# An antibody Fv against a Neorhizobium DUF6894 protein

The starting design was an antibody Fv of 222 residues, and it had no settled position on its target, a DUF6894 domain-containing protein from Neorhizobium. All structures and outcomes described here were computed, and none was measured in a laboratory.

The target sequence, possibly a single domain of the protein: MKFFLHVDEQRGLIHDVEGIDFPSVEKAVLETFFGMRDIAADCLRSGEELTLKAIAIADETGFVFATITSHDVLQGLFPTFS

The starting design: VH: EVQLVESGGGLIQPGGSLRLSCVVSGFTVSDHNMSWIRQAPGKGLEWVSVIGTNGSTFYADSVKGRFTISRDSSQNTLYLQMNSLRAEDTAVYYCARDDQLIDAWGQGTLVTVSS VL: DIQMTQSPSPLSASVGDRVTITCQASQDILFFLNWYQQKPGKAPKLLIHDASNLQAGVPSRFSGSGSGTDFTFTISSLQPEDIATYYCQQRLNVPRTFGGGTKVEIK

Predicted starting complex, target first:
């Protein structure tokens, strides 16, 4: 199945025109989640700002199955500070 | 002109089955994501099911295992097979084109589940 | 599932009034929010997509704004033909979810 990973970042939505094949929506969600985690880890290593807000997983018609946010990816990884 | 026309609603007893049909014109049913959306009398809208262009299907938890969405491209028709019907399934059922947006709706067909 | 909460419900206003409806999502849905109008006895009609974008043919008195969890739908000057129930709907995830609706009536 071909999925389109549209990237929502600080400057706006970047449409994926090529698409990526995954065997299922569930696999697309999992791979997107870990890909976003890798991007966040790279930002931590380089000291650069994480400008990525979310990735929307859609089909060729624009129907969104799921959206993974940077908040979702980072949730529970850091202690709560008060 | 885009049109969606539902049929097959009616009165049925709990535990019964019905098949809803939605004949579409102005587009090919298999080229779009197609959804069923229902509205209980005096209540709000509830998304029920979608069939994607590749044939993948998704269901609301309230109907999963009882309802089956399907289509027939030769008849340009969307179907909803509803089994093991319950009183809470009583609603007007709308057929809809649901790609990025729900931009085309049918007029709905009433399903009443009552003893 | 993402819960969508609309307010007020119901709403009464006079012709010419500015009408404001709010929709609150149980989680961040970015800008993935649509507004639908349903007149009595009719199927719903899409008015606004992605928080603020008017559909073609929709009068300019209708507008939308917001992002994240809080969204606003506005009719700048209520007309008699605007008597309807208005629904917000998130398109961030499957299952799609709708707000409970806001029935707009003339005083």

Binder residues are marked VH or VL and numbered sequentially along each chain, not by an antibody scheme. Each candidate was made from the current lead, the best design up to that point, and compared with it.

## 1. VL R96S

The first candidate replaced the long, positively charged VL R96 in CDR-L3 with a small serine. Because the starting design could not be placed reliably, the arginine had no identifiable partner. The predicted binding outlook for R96S was negative. The candidate was just as hard to place, so no contact could explain the decline, and arginine was retained.

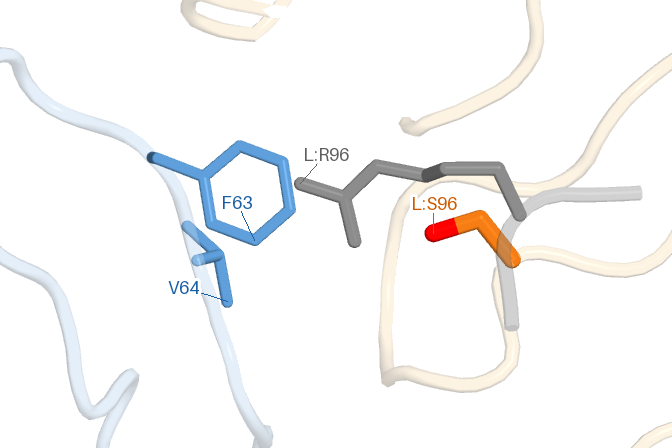
VL R96S with target F63 and V64, showing the old side chain in gray, the new one in orange and target residues in blue. In every panel, a dashed line is a polar contact in that particular model; the text follows the consensus of the predictions, so the two can differ.

## 2. VH D99T

In CDR-H3, VH D99, whose contacts were likewise unknown, became threonine, trading a negative charge for a neutral, branched side chain. What this edit did to modelled binding, relative to the current lead, was reduce it. No dependable pose emerged to show whether charge or shape mattered, and the edit was dropped.

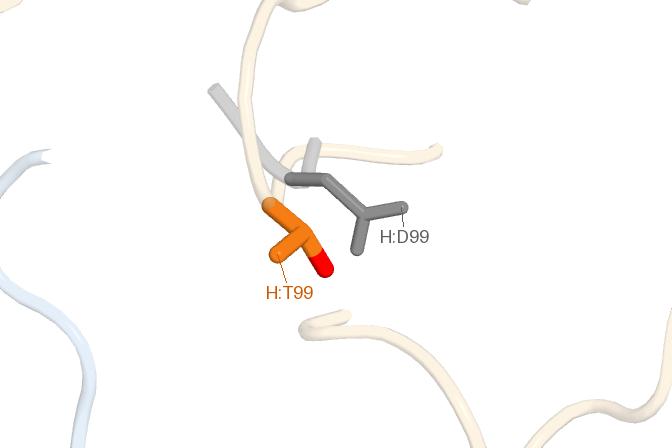
VH D99T, with the old binder laid onto the new pose and no target residue near enough to draw.

## 3. VH S56N

VH S56 in CDR-H2, also without a definable partner, was enlarged to asparagine, which offers an amide in place of a hydroxyl. Once S56N was made, the binder was expected to grip the target more loosely than the current lead did. Its placement remained uncertain, as did the cause of the loss. Serine stayed.

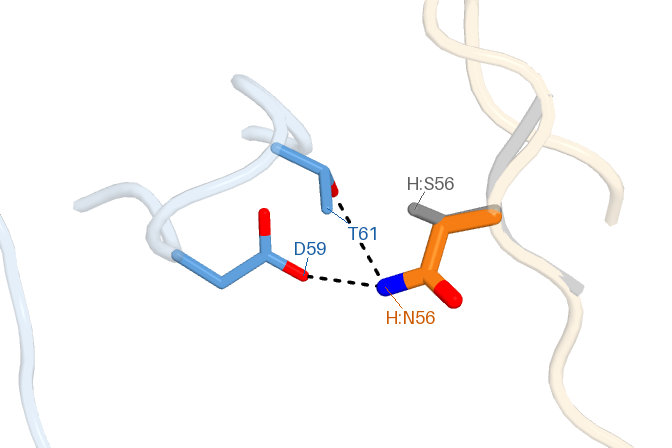
VH S56N with target D59 and T61, the old binder being laid onto the new pose.

## 4. VH D98F

This candidate put a hydrophobic phenyl ring in place of the carboxylate of VH D98, a CDR-H3 residue to which no contacts could be assigned. In summary, D98F was a predicted setback. The Fv still found no clear seat, which suggested that exchanging the charge for hydrophobic bulk was not sufficient here. The starting design remained the current lead.

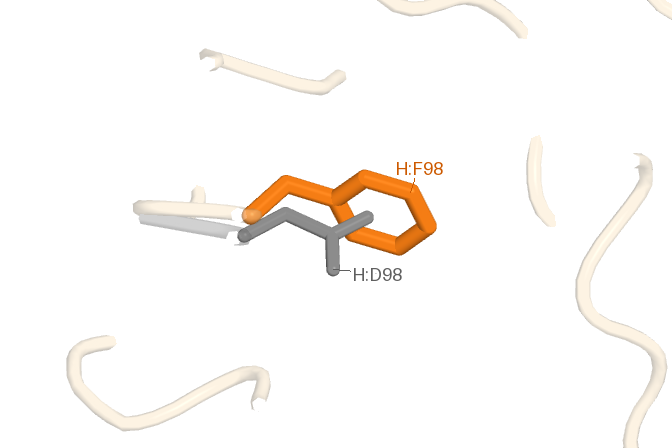
VH D98F, with the old binder superimposed on the new pose and no target residue within drawing range.

## 5. VH D98H

The same aspartate, still without known contacts, was changed to histidine, whose ring is smaller and more polar than that of phenylalanine. D98H could be thought of as a large upgrade to predicted binding, and the candidate became the current lead.

The Fv now took up a defined position, with VH H98 resting against F63 in a loop of the target. A flat, mostly uncharged imidazole is a plausible partner for an aromatic side chain, whereas a carboxylate is costly to shield from water. Since phenylalanine had not helped, aromatic character alone was an unlikely explanation. The site probably favored histidine's particular combination of size, shape and polarity.

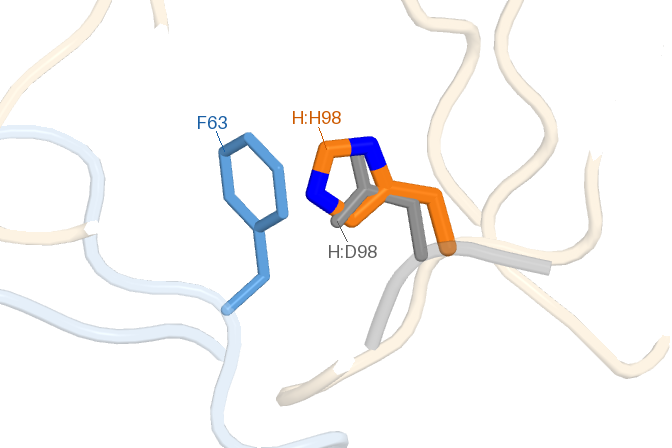
VH D98H beside target F63.

## 6. VH H98S

VH H98, which lay against target F63, was cut back to serine. The computed outlook for binding with H98S was negative. Serine only grazed F63, although VH N33 gained contact with that ring. The short side chain probably could not supply the surface that the imidazole had offered, and histidine was kept.

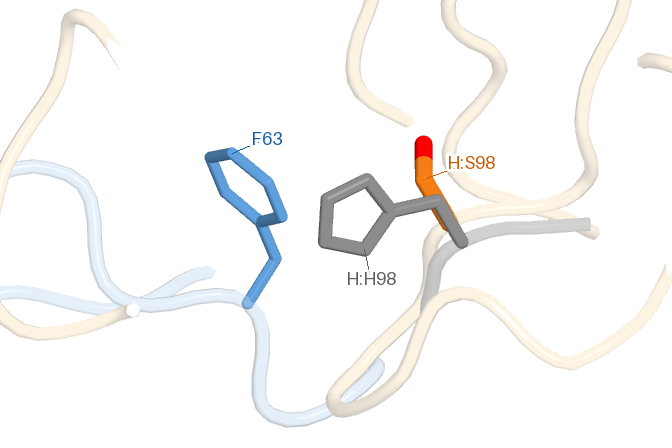
VH H98S beside target F63.

## 7. VL F32N

VL F32 in CDR-L1 leaned on target A56, and this candidate replaced it with asparagine. The predicted effect of F32N was to weaken binding relative to the current lead.

The asparagine made no lasting contact with the target, and on the other chain VH N33 lost its hydrogen bond to target T61. A short polar amide was probably a poor substitute for a larger nonpolar side chain beside the methyl group of alanine. The edit was not carried forward.

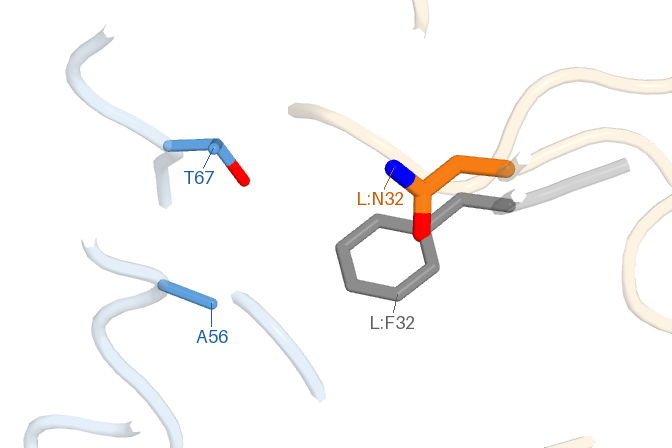
VL F32N with target A56 and T67.

## 8. VL V94P

Proline was introduced at VL V94 in CDR-L3. The valine nestled against target F63 and F65, and its backbone was hydrogen-bonded to that of F65, a strand residue. With V94P in place, the binder was predicted to hold the target far more loosely than the current lead did.

The defined pose disappeared. Proline has no backbone amide hydrogen to donate and restricts the shape of a loop, so it may have disrupted both the backbone pairing and the fit against the aromatic rings. Valine was retained.

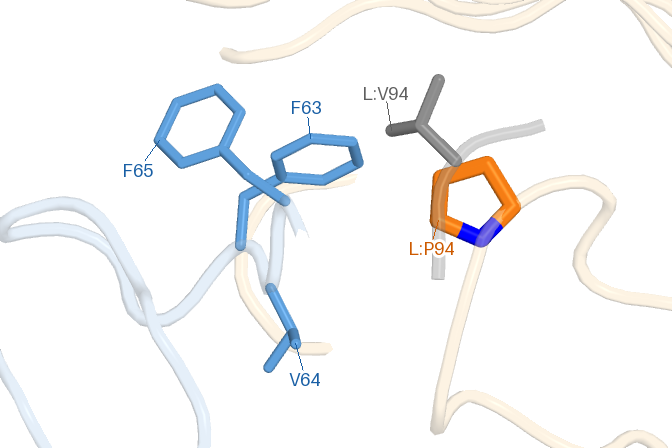
VL V94P with target F63, V64 and F65.

## 9. VH V50N

VH V50 in CDR-H2, another neighbor of target F63, became asparagine. On balance, V50N was a setback in the prediction, and it was discarded.

The asparagine still touched F63, VH N33 gained contact with the same ring, and VH D99 gained a hydrogen bond to target T61. The contacts therefore did not explain the result. One possibility was the cost of burying a polar amide against a hydrophobic ring.

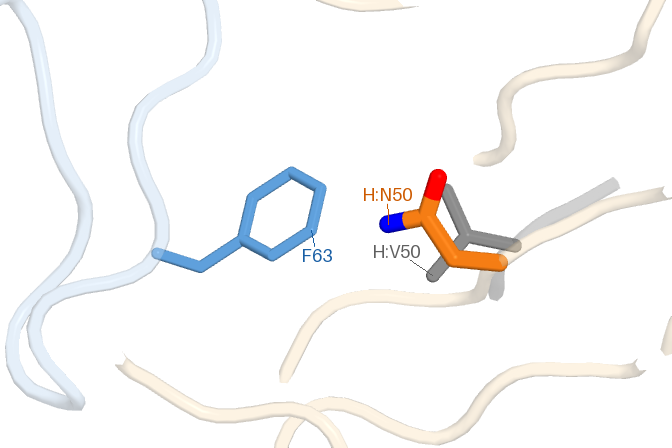
VH V50N beside target F63.

## 10. VH D99E and VL L30E

This candidate introduced two glutamates. One lengthened VH D99, which sat against target T61, and the other replaced VL L30 in CDR-L1, which only brushed target D8, A54 and T67. The pair amounted to a large downgrade to modelled binding, and neither edit was kept.

The Fv could no longer be placed with confidence. A new negative charge near target D8 may have been repelled, or the longer side chain may have crowded T61, but the two effects could not be separated.

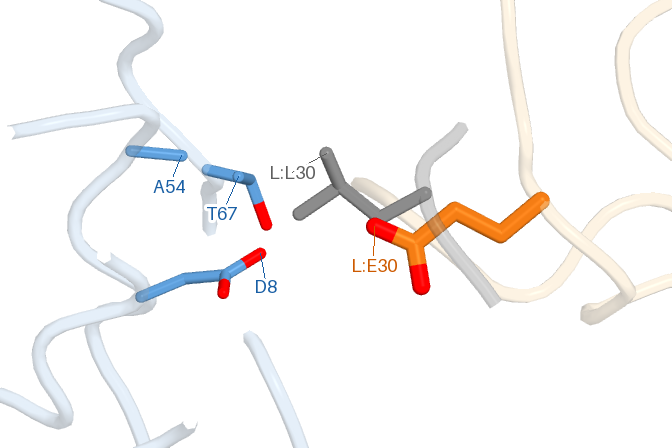
VL L30E with target D8, A54 and T67.

## 11. VL L92Y

VL L92 in CDR-L3 was changed to tyrosine. The leucine lay against the target strand residue T67 and hydrogen-bonded to it through its own backbone. The predicted binding outlook for L92Y was positive, and this candidate, which also carried VH D98H, became the current lead.

Tyrosine preserved both interactions, while VL N93 lost a hydrogen bond to the backbone of T67. These contacts offered no clear reason for the gain, though the broad ring may have covered the strand surface better than leucine had.

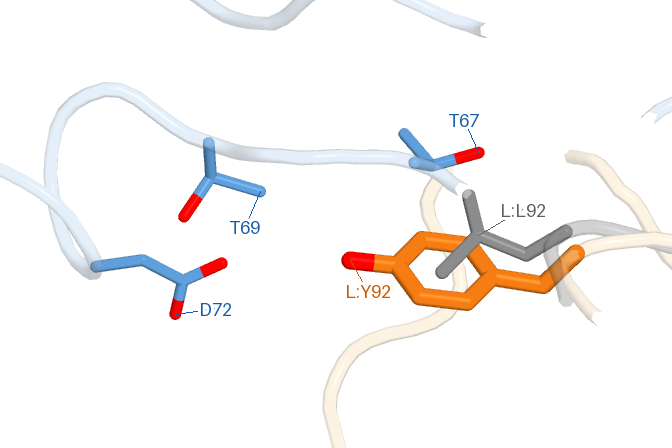
VL L92Y with target T67, T69 and D72.

## 12. VH N33Y and VH T53Y

Two small polar residues became tyrosines. VH N33 in CDR-H1 had formed hydrogen bonds with target D59 and T61, and VH T53 in CDR-H2 with target E60. What the pair did to predicted binding was reduce it sharply, leaving the current lead unchanged.

No reliable pose survived. Tyrosine can form hydrogen bonds, but its hydroxyl lies much farther from the backbone, so the rings probably could not reproduce the close polar fit to this acidic stretch. Either edit, or both, could have been responsible.

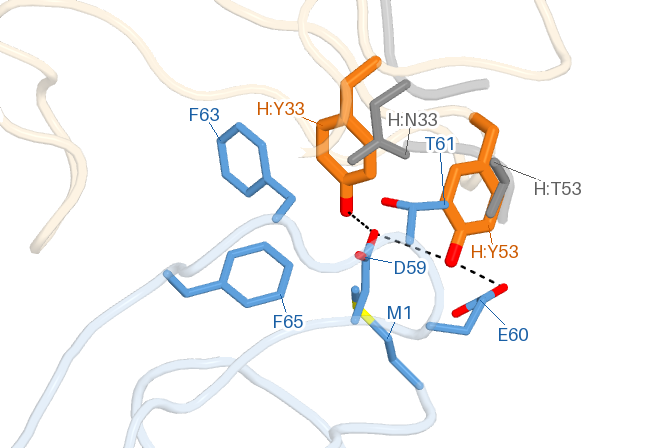
VH N33Y and VH T53Y with target M1, D59, E60, T61, F63 and F65.

## 13. VH N33Y and VL R96E

Here VH N33Y was combined with the charge reversal VL R96E. The asparagine had hydrogen-bonded to target D59 and T61, while the arginine lay along target F63 and hydrogen-bonded to the backbone of target V64. Once both edits were made, the binder was expected to grip far more loosely than the current lead did.

The Fv again lost its defined position, and both edits were dropped. A glutamate carboxylate cannot replace arginine as a hydrogen-bond donor, and the earlier R96S result also pointed to a preference for arginine. N33Y had now appeared in two large losses, but never alone, so its share remained uncertain.

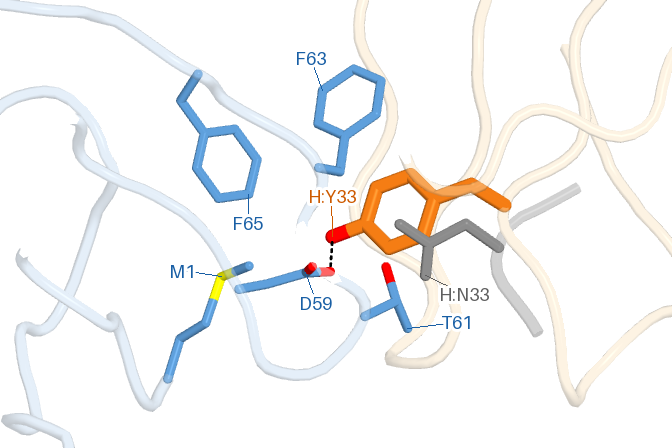
VH N33Y with target M1, D59, T61, F63 and F65.

## 14. VH Q100K and VL F32M

VH Q100 in CDR-H3 became lysine, and VL F32 became methionine. The glutamine had touched target G62 and paired its backbone with that of target T61, while the phenylalanine rested on target A56 and T67. Taken together, the edits were a predicted improvement, and both passed into the current lead.

Lysine kept the contacts of glutamine, whereas methionine settled against target V64. VL Y92 gained a backbone-to-backbone hydrogen bond with T67, and VH N54 lost touch with target M1. Unlike the asparagine tried earlier, methionine remained nonpolar, and its flexibility may have eased the strand pairing. Lysine may also have complemented the acidic target residues D59 and E60, although no salt bridge appeared. Neither edit could be credited separately.

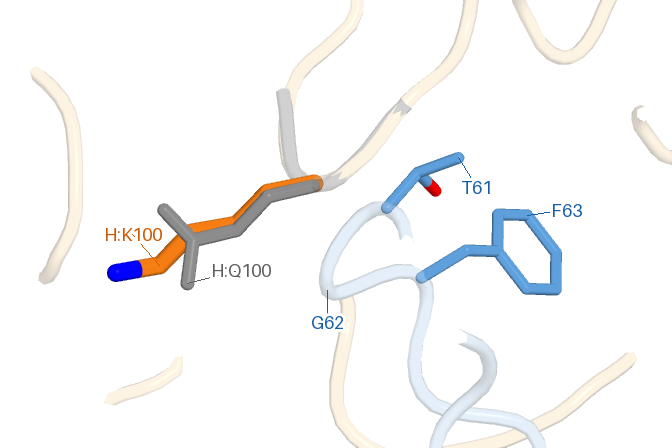
VH Q100K with target T61, G62 and F63.

## 15. VH H98Q

VH H98, still against target F63, was replaced with glutamine, which has similar reach and polarity but no ring. H98Q was best regarded as a downgrade to computed binding, and histidine stayed.

Glutamine maintained contact with F63, and VH N33 joined it there. At target M1, VH N54 gained a contact as VH S56 lost one. These exchanges did not clearly explain the decline, but a flexible amide may have matched the aromatic surface less well than a rigid imidazole.

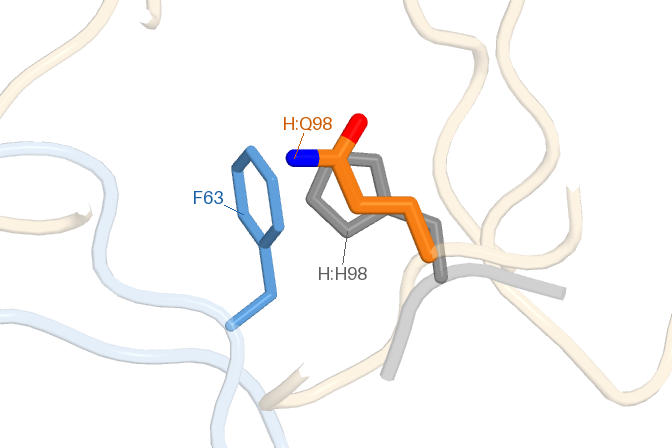
VH H98Q beside target F63.

## 16. VH H98Q and VL A51S

The same replacement of the histidine beside target F63 was paired with serine at VL A51, a CDR-L2 residue with no persistent target contact. The modelled binding outlook for the pair was negative, and neither edit was adopted.

Glutamine again touched F63, and the serine did not engage the target. VH N33 gained contact with F63 but lost its hydrogen bond to target T61. Since H98Q alone had been unfavorable, it probably accounted for the decline, which A51S did not rescue.

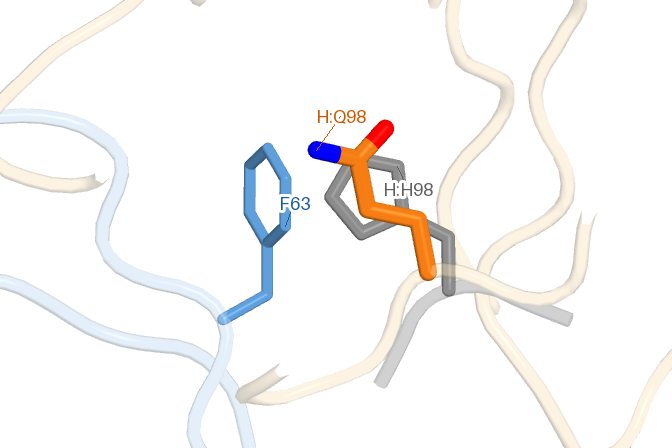
VH H98Q shown with target F63.

## 17. VH Y59E

VH Y59 in CDR-H2, which had no regular partner on the target, became glutamate. What Y59E did to predicted binding, relative to the current lead, was essentially nothing. Glutamate found no steady partner either, which probably explained why so large a chemical change was tolerated. The current lead kept its tyrosine.

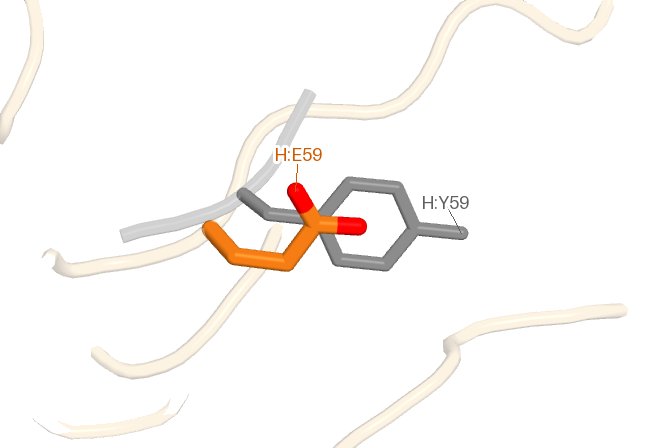
VH Y59E, with no target residue close enough to be drawn.

## The resulting design

The best design overall was candidate 14, which carried VH D98H, VH Q100K, VL F32M and VL L92Y. It was predicted to bind far better than the starting design, and its interface was modelled with confidence.

Its sequence: VH: EVQLVESGGGLIQPGGSLRLSCVVSGFTVSDHNMSWIRQAPGKGLEWVSVIGTNGSTFYADSVKGRFTISRDSSQNTLYLQMNSLRAEDTAVYYCARHDKLIDAWGQGTLVTVSS VL: DIQMTQSPSPLSASVGDRVTITCQASQDILFMLNWYQQKPGKAPKLLIHDASNLQAGVPSRFSGSGSGTDFTFTISSLQPEDIATYYCQQRYNVPRTFGGGTKVEIK

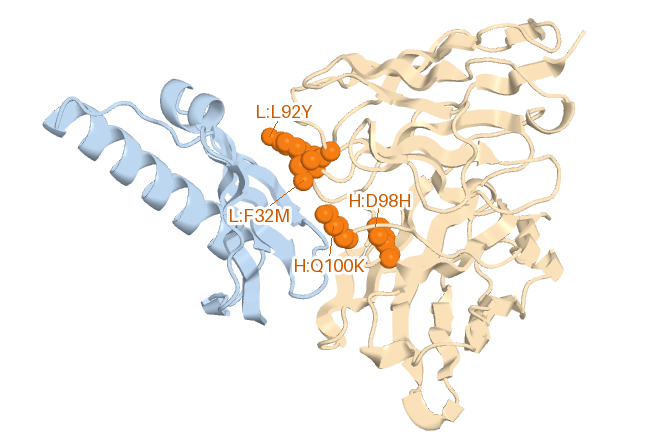
The whole final complex, with the target in pale blue, the binder in pale orange and the side chains that differ from the start as orange spheres.

## What the target favored in a binder

The predictions favored a binder that surrounded target F63, using VH V50, VH H98, VL V94 and VL R96. Histidine was preferred at VH 98 over aspartate, phenylalanine, serine and glutamine. Nonpolar valine suited VH 50, and arginine at VL 96 supplied both a long contact surface and a hydrogen bond to the backbone of target V64. Further hydrophobic contact came from VL M32 against V64 and from VH F58 against target M1, V25 and F65, with VH S56 also touching M1.

Around this center, the favored interface relied on close hydrogen bonding. Small polar side chains at VH N33 and VH T53 met target D59, E60 and T61, with VH D99 lying against T61. Backbone pairing joined VH K100 to target T61, VL V94 to target F65 and VL Y92 to target T67, where tyrosine was preferred to leucine.

The predictions argued against proline at VL 94 and against asparagine at the nonpolar positions VH 50 and VL 32. Tyrosines at VH 33 and VH 53 and glutamates at VH 99, VL 30 and VL 96 also looked best avoided, although each was examined only as part of a pair.